Editing a nanobody against a bacterial single-stranded DNA-binding protein

Target, single-stranded DNA-binding protein from Pseudomonadota (possibly one domain): MQFVRLGEFFAAARITGPTHNLLQIRLGGPLDGFPICERLAGTGECRHKPLNEDQLVQHVLRGVAEANQHLGSAYVVSHIRYVENDTPPEKAYGFMAMRIVEHYHNGGAFESGLSTEQDG

Starting nanobody: QVQLQESGGGLVQAGGSLRLSCAASGSISDADFVGWYRQAPGKQREFVAISYGGRAYYAGSVKGRFTISRDNAKNTVYLQMNSLEPEDTAVYYCNVLLGRTDYWGQGTQVTVSA

Predicted complex (target, then binder):
């Protein structure tokens, strides 16, 4: 899994062979409801149905909650970006969100751009 | 170890209301994530509502009709369901995330007739 910083967004990428998952989150202040979501256009042929946003968001929030409990922290997600026809299932985004928060909290490096190398 | 028991399900006509309760066998005041999920026959379990960080989040299909709440003193999570539709027919499951452990109830049937 590759960790990347894209402006104000902290991202994780799982790009290996037939698998493509990109999650970007902005950590930040209080929300009155759902995080603001941005659906990015896909870059390949449509082999996958568009991801279900409601399911993806709840998995992201659950992953952040798990990270907070392990870390004793209180991070909040204000924005989510994802690629609409990336590799299912939506639950993978919960794991990715948890990993972003843990990596951020532990002072892990976020690279300045995506790599085509396999994460490892 | 926490055990969850849902109640308050039943048969109701379209347009009606139900209030689901989820009683926990121990304290859930430290649980930051609580939620309701549902599963209709032949379908996968789906998200309905969650409460996290003092906020409630809803699936688009139930937003404005359902309200999640909790009473930590009673170790109970609630789902108020208004303006019920036949498409809301499902088994409803309570979920509490405490630490890294998922706790799920056994479910309560909600049936909405036309």
């Amino acid at each position: 899994m590759q960790f990347v910083r894209l402006g104000e967004f902290f991202a994780a990428a799982r790009i290996t062979g037939p698998t493509h998952n990109l999650l970007q989150i902005r950590l930040g202040g209080p929300l009155d409801g759902f995080p603001i979501c941005e659906r990015l256009a896909g870059t390949g042929e449509c082999r996958h149905k568009p991801l279900n946003e409601d399911q993806l968001v709840q998995h992201v929030l659950r992953g952040v909650a798990e990270a907070n409990q392990h870390l004793g922290s209180a991070y909040v997600v204000s924005h989510i970006r994802y690629v609409e026809n990336d590799t299912p299932p939506e639950k993978a985004y919960g794991f990715m969100a948890m990993r972003i928060v843990e990596h951020y909290h532990n002072g892990g490096a976020f690279e300045s751009g995506l790599s085509t190398e396999q994460d490892g | 170890q926490v055990q969850l028991q849902e109640s308050g399900g039943g048969l109701v006509q379209a347009g009606g209301s139900l209030r689901l309760s989820c009683a926990a066998s121990g304290s859930i005041s430290d649980a930051d994530f609580v939620g309701w999920y549902r599963q209709a026959p032949g379908k996968q379990r789906e998200f309905v509502a969650i409460s996290y960080g003092g906020r409630a989040y809803y699936a688009g299909s139930v937003k404005g009709r359902f309200t999640i709440s909790r009473d930590n003193a009673k170790n109970t999570v609630y789902l108020q369901m208004n303006s019920l539709e036949p498409e809301d027919t499902a088994v409803y499951y309570c979920n509490v995330l405490l630490g890294r452990t998922d706790y799920w109830g056994q479910g309560t049937q909600v049936t909405v007739s036309a």

The site combines a helical face of the target, running from D54 to Q69, with a loop around G33, F34 and P35. The nanobody's framework meets D54 and Q58, its CDR1 covers L61, R62 and A65, its CDR2 spans helix and loop, and its CDR3 lies along R62, E66, Q69 and H70. Every structure and binding outcome here is a model's prediction, and nothing has been measured. Numbering runs sequentially along each chain, not by an antibody scheme, and edited positions always belong to the binder.

Variant 1. The edits are Y to L at position 57 and Y to W at position 58, both in CDR2. Y57 rests against the target's G33, F34, P35 and L61, while Y58 only grazes F34. By the model, the variant is less likely to bind than the starting design, which stays. No reliable placement emerges. Leucine may cover the loop less well than a flat ring, though the bulkier tryptophan could also be responsible.

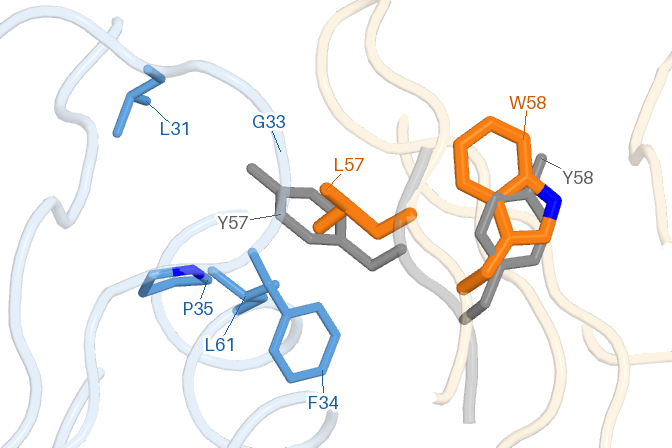
Y to L at 57 and Y to W at 58, with old side chains gray, new ones orange and target residues G33, F34, P35 and L61 blue. Throughout, dashed lines are the polar contacts of just the one model drawn; the discussion ignores those that don't recur across predictions.

Variant 2. R becomes M at position 55, and L becomes N at position 98. R55 lies against the target's L31 and hydrogen bonds to its backbone; L98 brushes Q69. The model finds this variant more likely to bind, and it becomes the best design so far. M55 settles on the target's G33, while N98 remains peripheral. Binder A31 gains a backbone hydrogen bond to Q69, and Y57 gains a hydrogen bond to D54 but leaves P35. An uncharged side chain may suit this largely nonpolar loop, although neither edit is isolated.

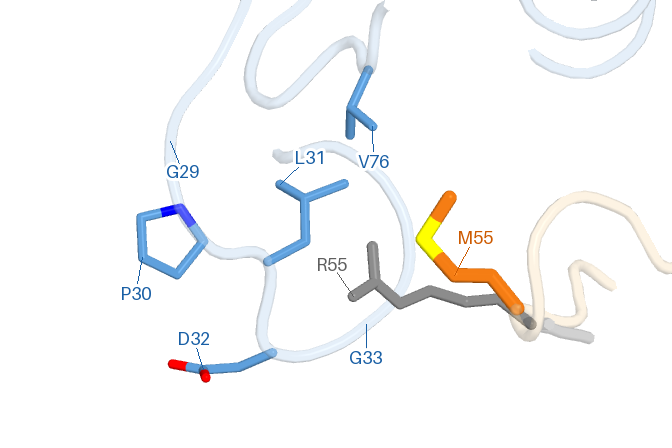
R to M at 55, beside target P30, L31, G33 and V76.

Variant 3. Position 56 goes from A to M, and position 97 from L to Y. A56 hardly reaches the target's F34; L97 contacts R62 and E66 and makes a backbone hydrogen bond to Q69. The result is far more likely to bind, by the model, and both edits are carried forward. M56 lies on F34 and forms a backbone-to-backbone hydrogen bond with G33, while Y97 covers R62 and A65. Binder M55 now reaches P35, L61 and V77, as Y57 leaves F34 and L61 and A31 loses its bond. The gain plausibly reflects better nonpolar burial between the target's loop and helix.

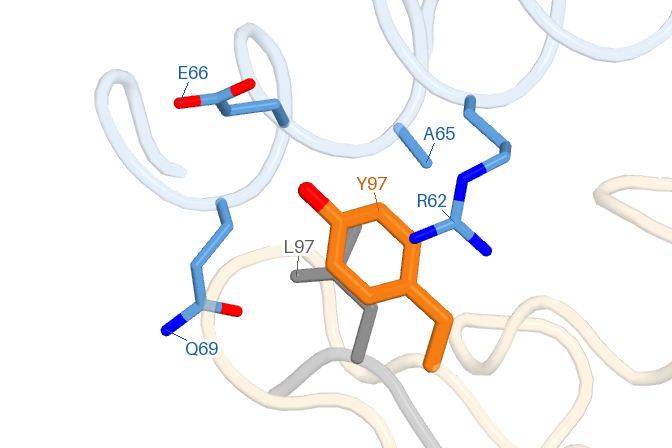
L to Y at 97, beside target R62, A65, E66 and Q69.

Variant 4. The edits are Y to L at position 58 and N to L at position 98. Y58 now sits on the target's F34, and N98 skims Q69. The model rates the variant much less likely to bind than the best design so far, so it is dropped. L58 only grazes F34 and D54, and L98 has no lasting contact. Despite new hydrogen bonds from binder D32 and Y52, binder F33 leaves L61, and M55 trades P30 and L61 for G33. Losing the aromatic partner of F34 may loosen CDR2.

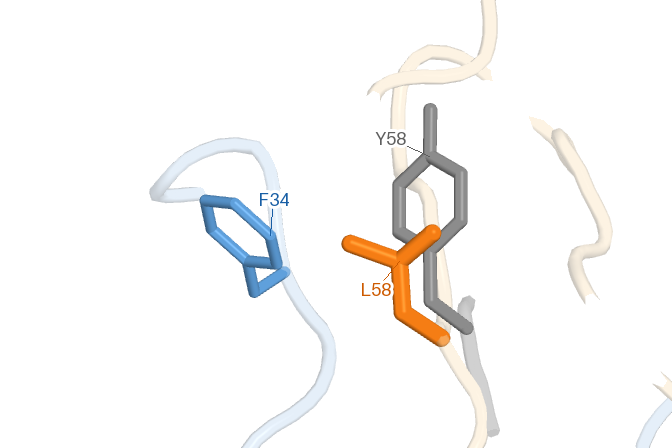
Y to L at 58, beside target F34.

Variant 5. G changes to T at position 54, and A to D at position 59. The old residues lightly touch the target's G33 and D54, respectively. Binding becomes far less likely in the model, and neither edit is kept. The complex has no dependable arrangement. Aspartate could repel the target's D54, and threonine could strain a turn that favors glycine.

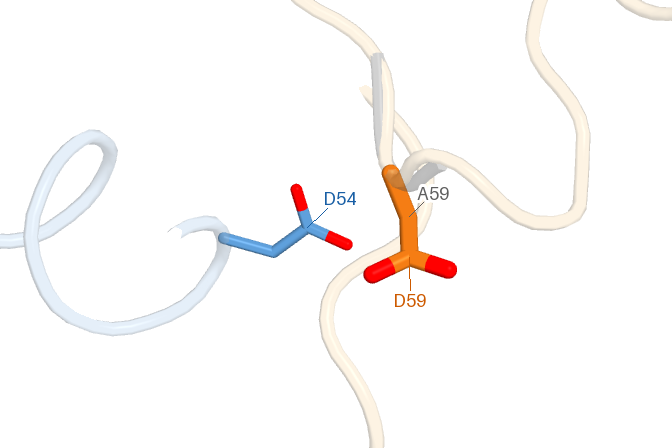
A to D at 59, overlaid on the earlier design's pose near target D54.

Variant 6. This variant has Y to W at position 52 and Y to F at position 97. Y52 contacts the target's A65 and hydrogen bonds to N68; Y97 covers R62 and A65. It is much less likely to bind, by the model, and is set aside. No trustworthy pose results. Both edits keep an aromatic ring but remove a hydroxyl, and the one at 52 probably supplies the bond to N68. Tryptophan may also crowd the helix.

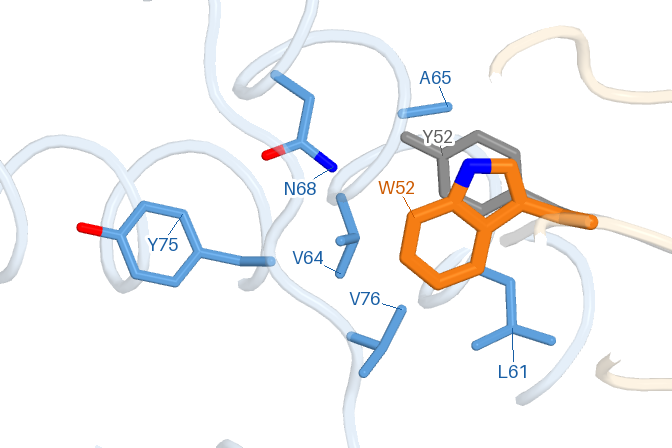
Y to W at 52, overlaid on the earlier design's pose near target V64, A65 and N68.

Variant 7. Y becomes D at position 58, and G becomes R at position 99. Y58 rests on the target's F34, while G99 sits at the fringe of A65, E66 and Q69. The model makes this pair far less likely to bind, leaving the best design so far unchanged. It cannot place the nanobody with confidence. Aspartate is probably a poor neighbor for a phenyl ring, and arginine may not fit where glycine does.

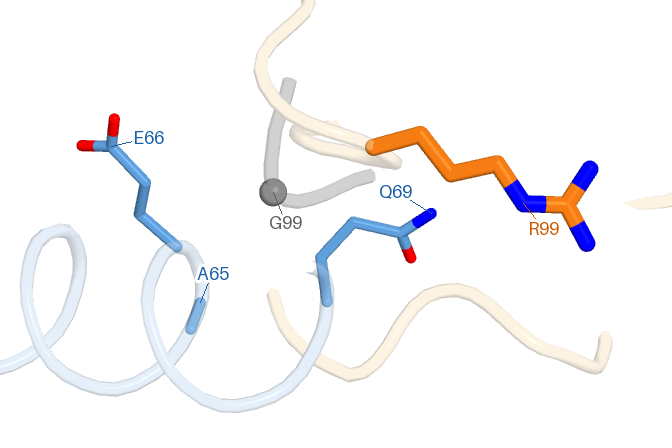
G to R at 99, overlaid on the earlier design's pose near target A65, E66 and Q69.

Variant 8. The edits are Y to L at position 57 and N to S at position 98. Binder Y57 now leans on the target's V57, and N98 brushes Q69. By the model, the chance of binding falls steeply, and the edits are discarded. The pose is uncertain. Leucine at 57 has now accompanied a loss with two different partner edits, suggesting that this position prefers a ring.

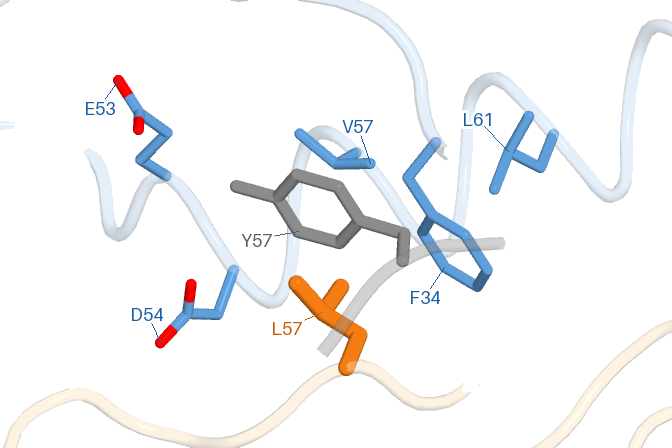
Y to L at 57, beside target D54, V57 and L61.

Variant 9. Position 33 goes from F to A, and position 57 from Y to W. Binder F33 covers the target's L61, R62 and A65, while Y57 contacts V57. The variant is far more likely to bind, according to the model, and becomes the best design so far. A33 makes no lasting contact, but W57 spreads across the target's P35, C37, E53, D54 and V57 and hydrogen bonds to D54. Binder I50 gains R62, and Y52 gains V64. Tryptophan's broad ring and NH donor seem suited to this mixed nonpolar and acidic patch. Trimming F33 may also let its neighbors settle closer, so the credit cannot be divided.

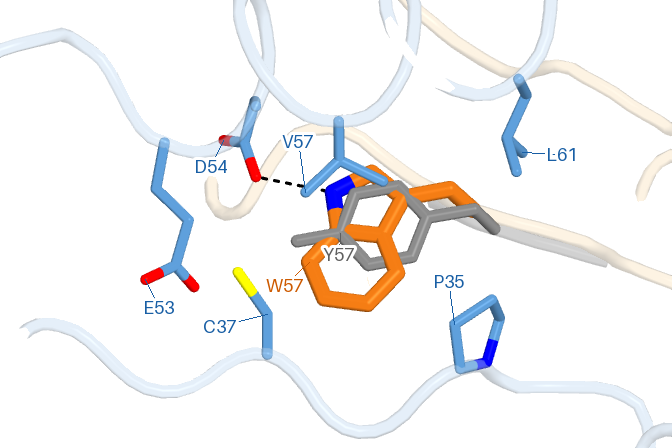
Y to W at 57, beside target P35, C37, E53, D54 and V57.

Variant 10. In CDR3, N changes to D at position 95 and Y to N at position 97. N95 hydrogen bonds to the target's R62, and Y97 lies over R62 and A65. The model judges the variant much less likely to bind, and it is not kept. No reliable complex forms. Aspartate could in principle pair with arginine, but any such benefit may be outweighed by losing the ring's cover.

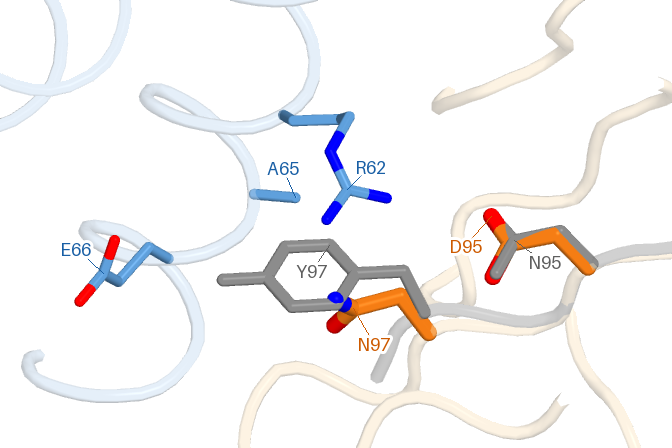
N to D at 95 and Y to N at 97, overlaid on the earlier design's pose near target R62, A65 and E66.

Variant 11. The edits are I to H at position 50 and M to Y at position 55. I50 contacts the target's L61 and R62; M55 nestles among P30, P35, L61, V76 and V77. Binding is far less likely by the model, so both old residues stay. The placement is unresolved. Histidine brings polarity against L61, and a rigid tyrosine may not fit the hollow that flexible methionine fills.

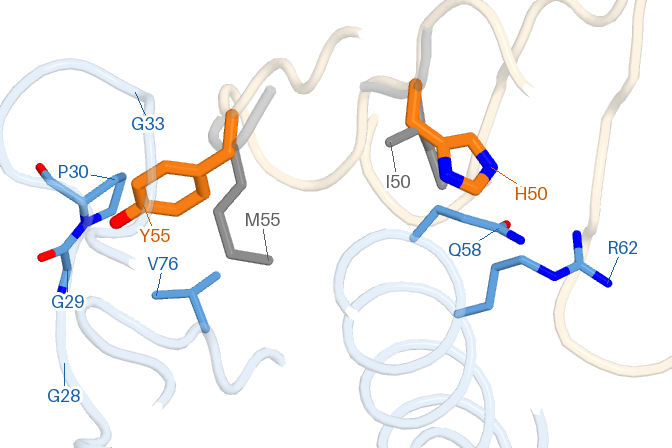
I to H at 50 and M to Y at 55, overlaid on the earlier design's pose near target P30, Q58, R62 and V76.

Variant 12. M becomes L at position 56, and A becomes Y at position 59. M56 rests on the target's F34 and bonds to G33 through the backbone; A59 just reaches D54. The model sees a much lower likelihood of binding, and the pair is dropped. It offers no convincing pose. Branched leucine may sit poorly on F34, or tyrosine may be too large beside D54.

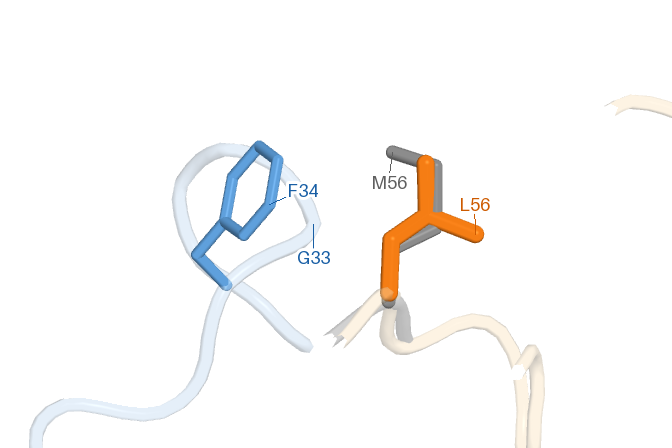
M to L at 56, overlaid on the earlier design's pose near target G33 and F34.

Variant 13. This variant has N to R at position 98 and R to K at position 100. Both old residues only skim the target's Q69. It is less likely to bind, by the model, and the best design so far stands. R98 stays peripheral, and K100 contacts E66. Binder A31, Y97 and G99 all gain backbone hydrogen bonds to Q69, but Y97 leaves A65. That lost packing may matter, though the contacts do not clearly explain the decline.

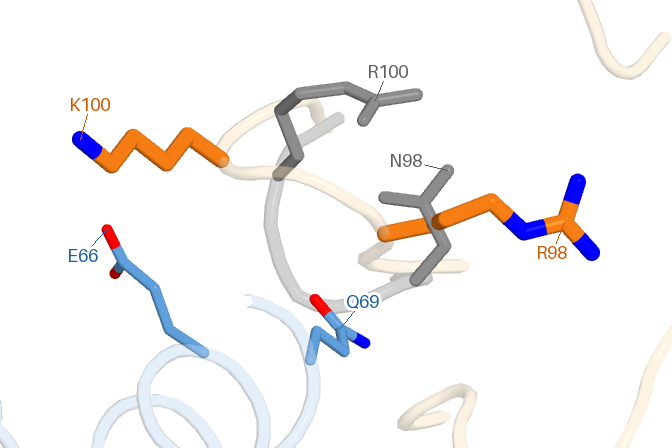
N to R at 98 and R to K at 100, beside target E66 and Q69.

Variant 14. Position 59 goes from A to N, and position 97 from Y to Q. A59 grazes the target's D54, while Y97 covers R62 and A65. In the model, this variant is far less likely to bind, and it goes no further. Its pose is unreliable. Glutamine lacks tyrosine's flat face, and asparagine may crowd the space by D54.

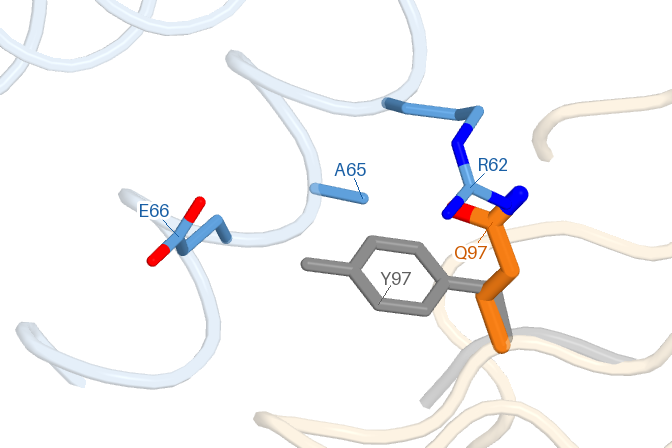
Y to Q at 97, overlaid on the earlier design's pose near target R62, A65 and E66.

Variant 15. G changes to E at position 53, and Y to V at position 97. Binder G53 lightly touches the target's V76, and Y97 lies on R62 and A65. The modelled chance of binding drops sharply, so neither edit is adopted. No firm placement is found. Glutamate would put a charge near nonpolar V76, while valine may be too short to span the helix.

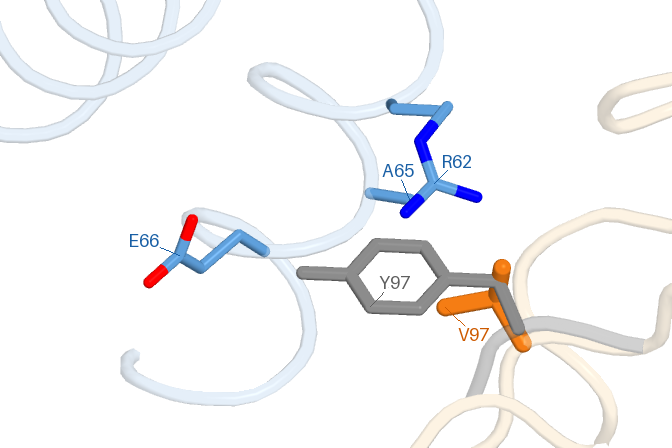
Y to V at 97, overlaid on the earlier design's pose near target R62, A65 and E66.

Variant 16. The edits are W to F at position 57 and Y to A at position 97. W57 contacts the target's P35, C37, E53, D54 and V57, with a hydrogen bond to D54; Y97 covers R62 and A65. The model finds the variant much less likely to bind, and it is set aside. The arrangement is again uncertain. Both edits shrink a contact surface, and phenylalanine cannot donate the bond to D54, so either could contribute.

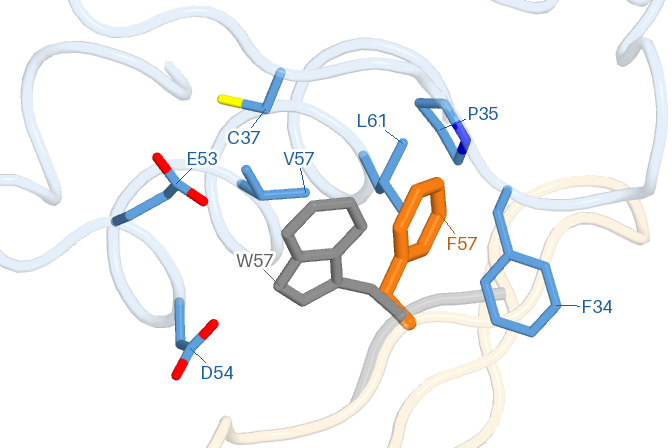
W to F at 57, overlaid on the earlier design's pose near target P35, C37, D54 and V57.

The best design overall is variant 9, which carries A33, M55, M56, W57, Y97 and N98. By the model, it is far more likely to bind than the starting nanobody, and its interface is confidently predicted.

Final nanobody: QVQLQESGGGLVQAGGSLRLSCAASGSISDADAVGWYRQAPGKQREFVAISYGGMMWYAGSVKGRFTISRDNAKNTVYLQMNSLEPEDTAVYYCNVYNGRTDYWGQGTQVTVSA

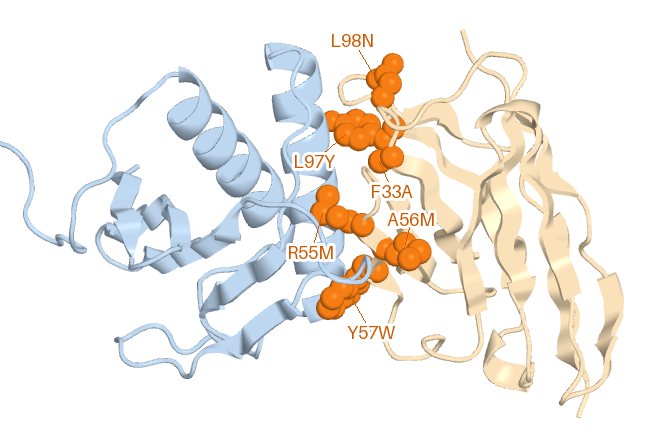
The whole final complex, with the target pale blue, the binder pale orange and side chains that differ from the start as orange spheres.

The predictions favor a binder whose CDR2 grips both the target's loop and its helix. That means flexible, nonpolar methionine at 55 among P30, P35, L61, V76 and V77, methionine at 56 and tyrosine at 58 on F34, and tryptophan at 57 reaching from P35 to D54. Along the helix, they favor isoleucine at 50 on L61, tyrosine at 52 bonding to N68, and tyrosine at 97 over R62 and A65, while alanine suffices at 33. Polar contacts complete the interface: binder N95 and D102 hold R62, Y37 bonds to Q58, and the G60 backbone bonds to D54, with F47 resting alongside.

The predictions disfavor removing the rings at 57 or 58, enlarging the small residues at 53, 54, 59 or 99, and replacing Y97, even with phenylalanine. Extra hydrogen bonds to Q69 do not ensure a predicted gain. Because every variant pairs two edits, these preferences are inferences, firmest where the same pattern recurs with different partners.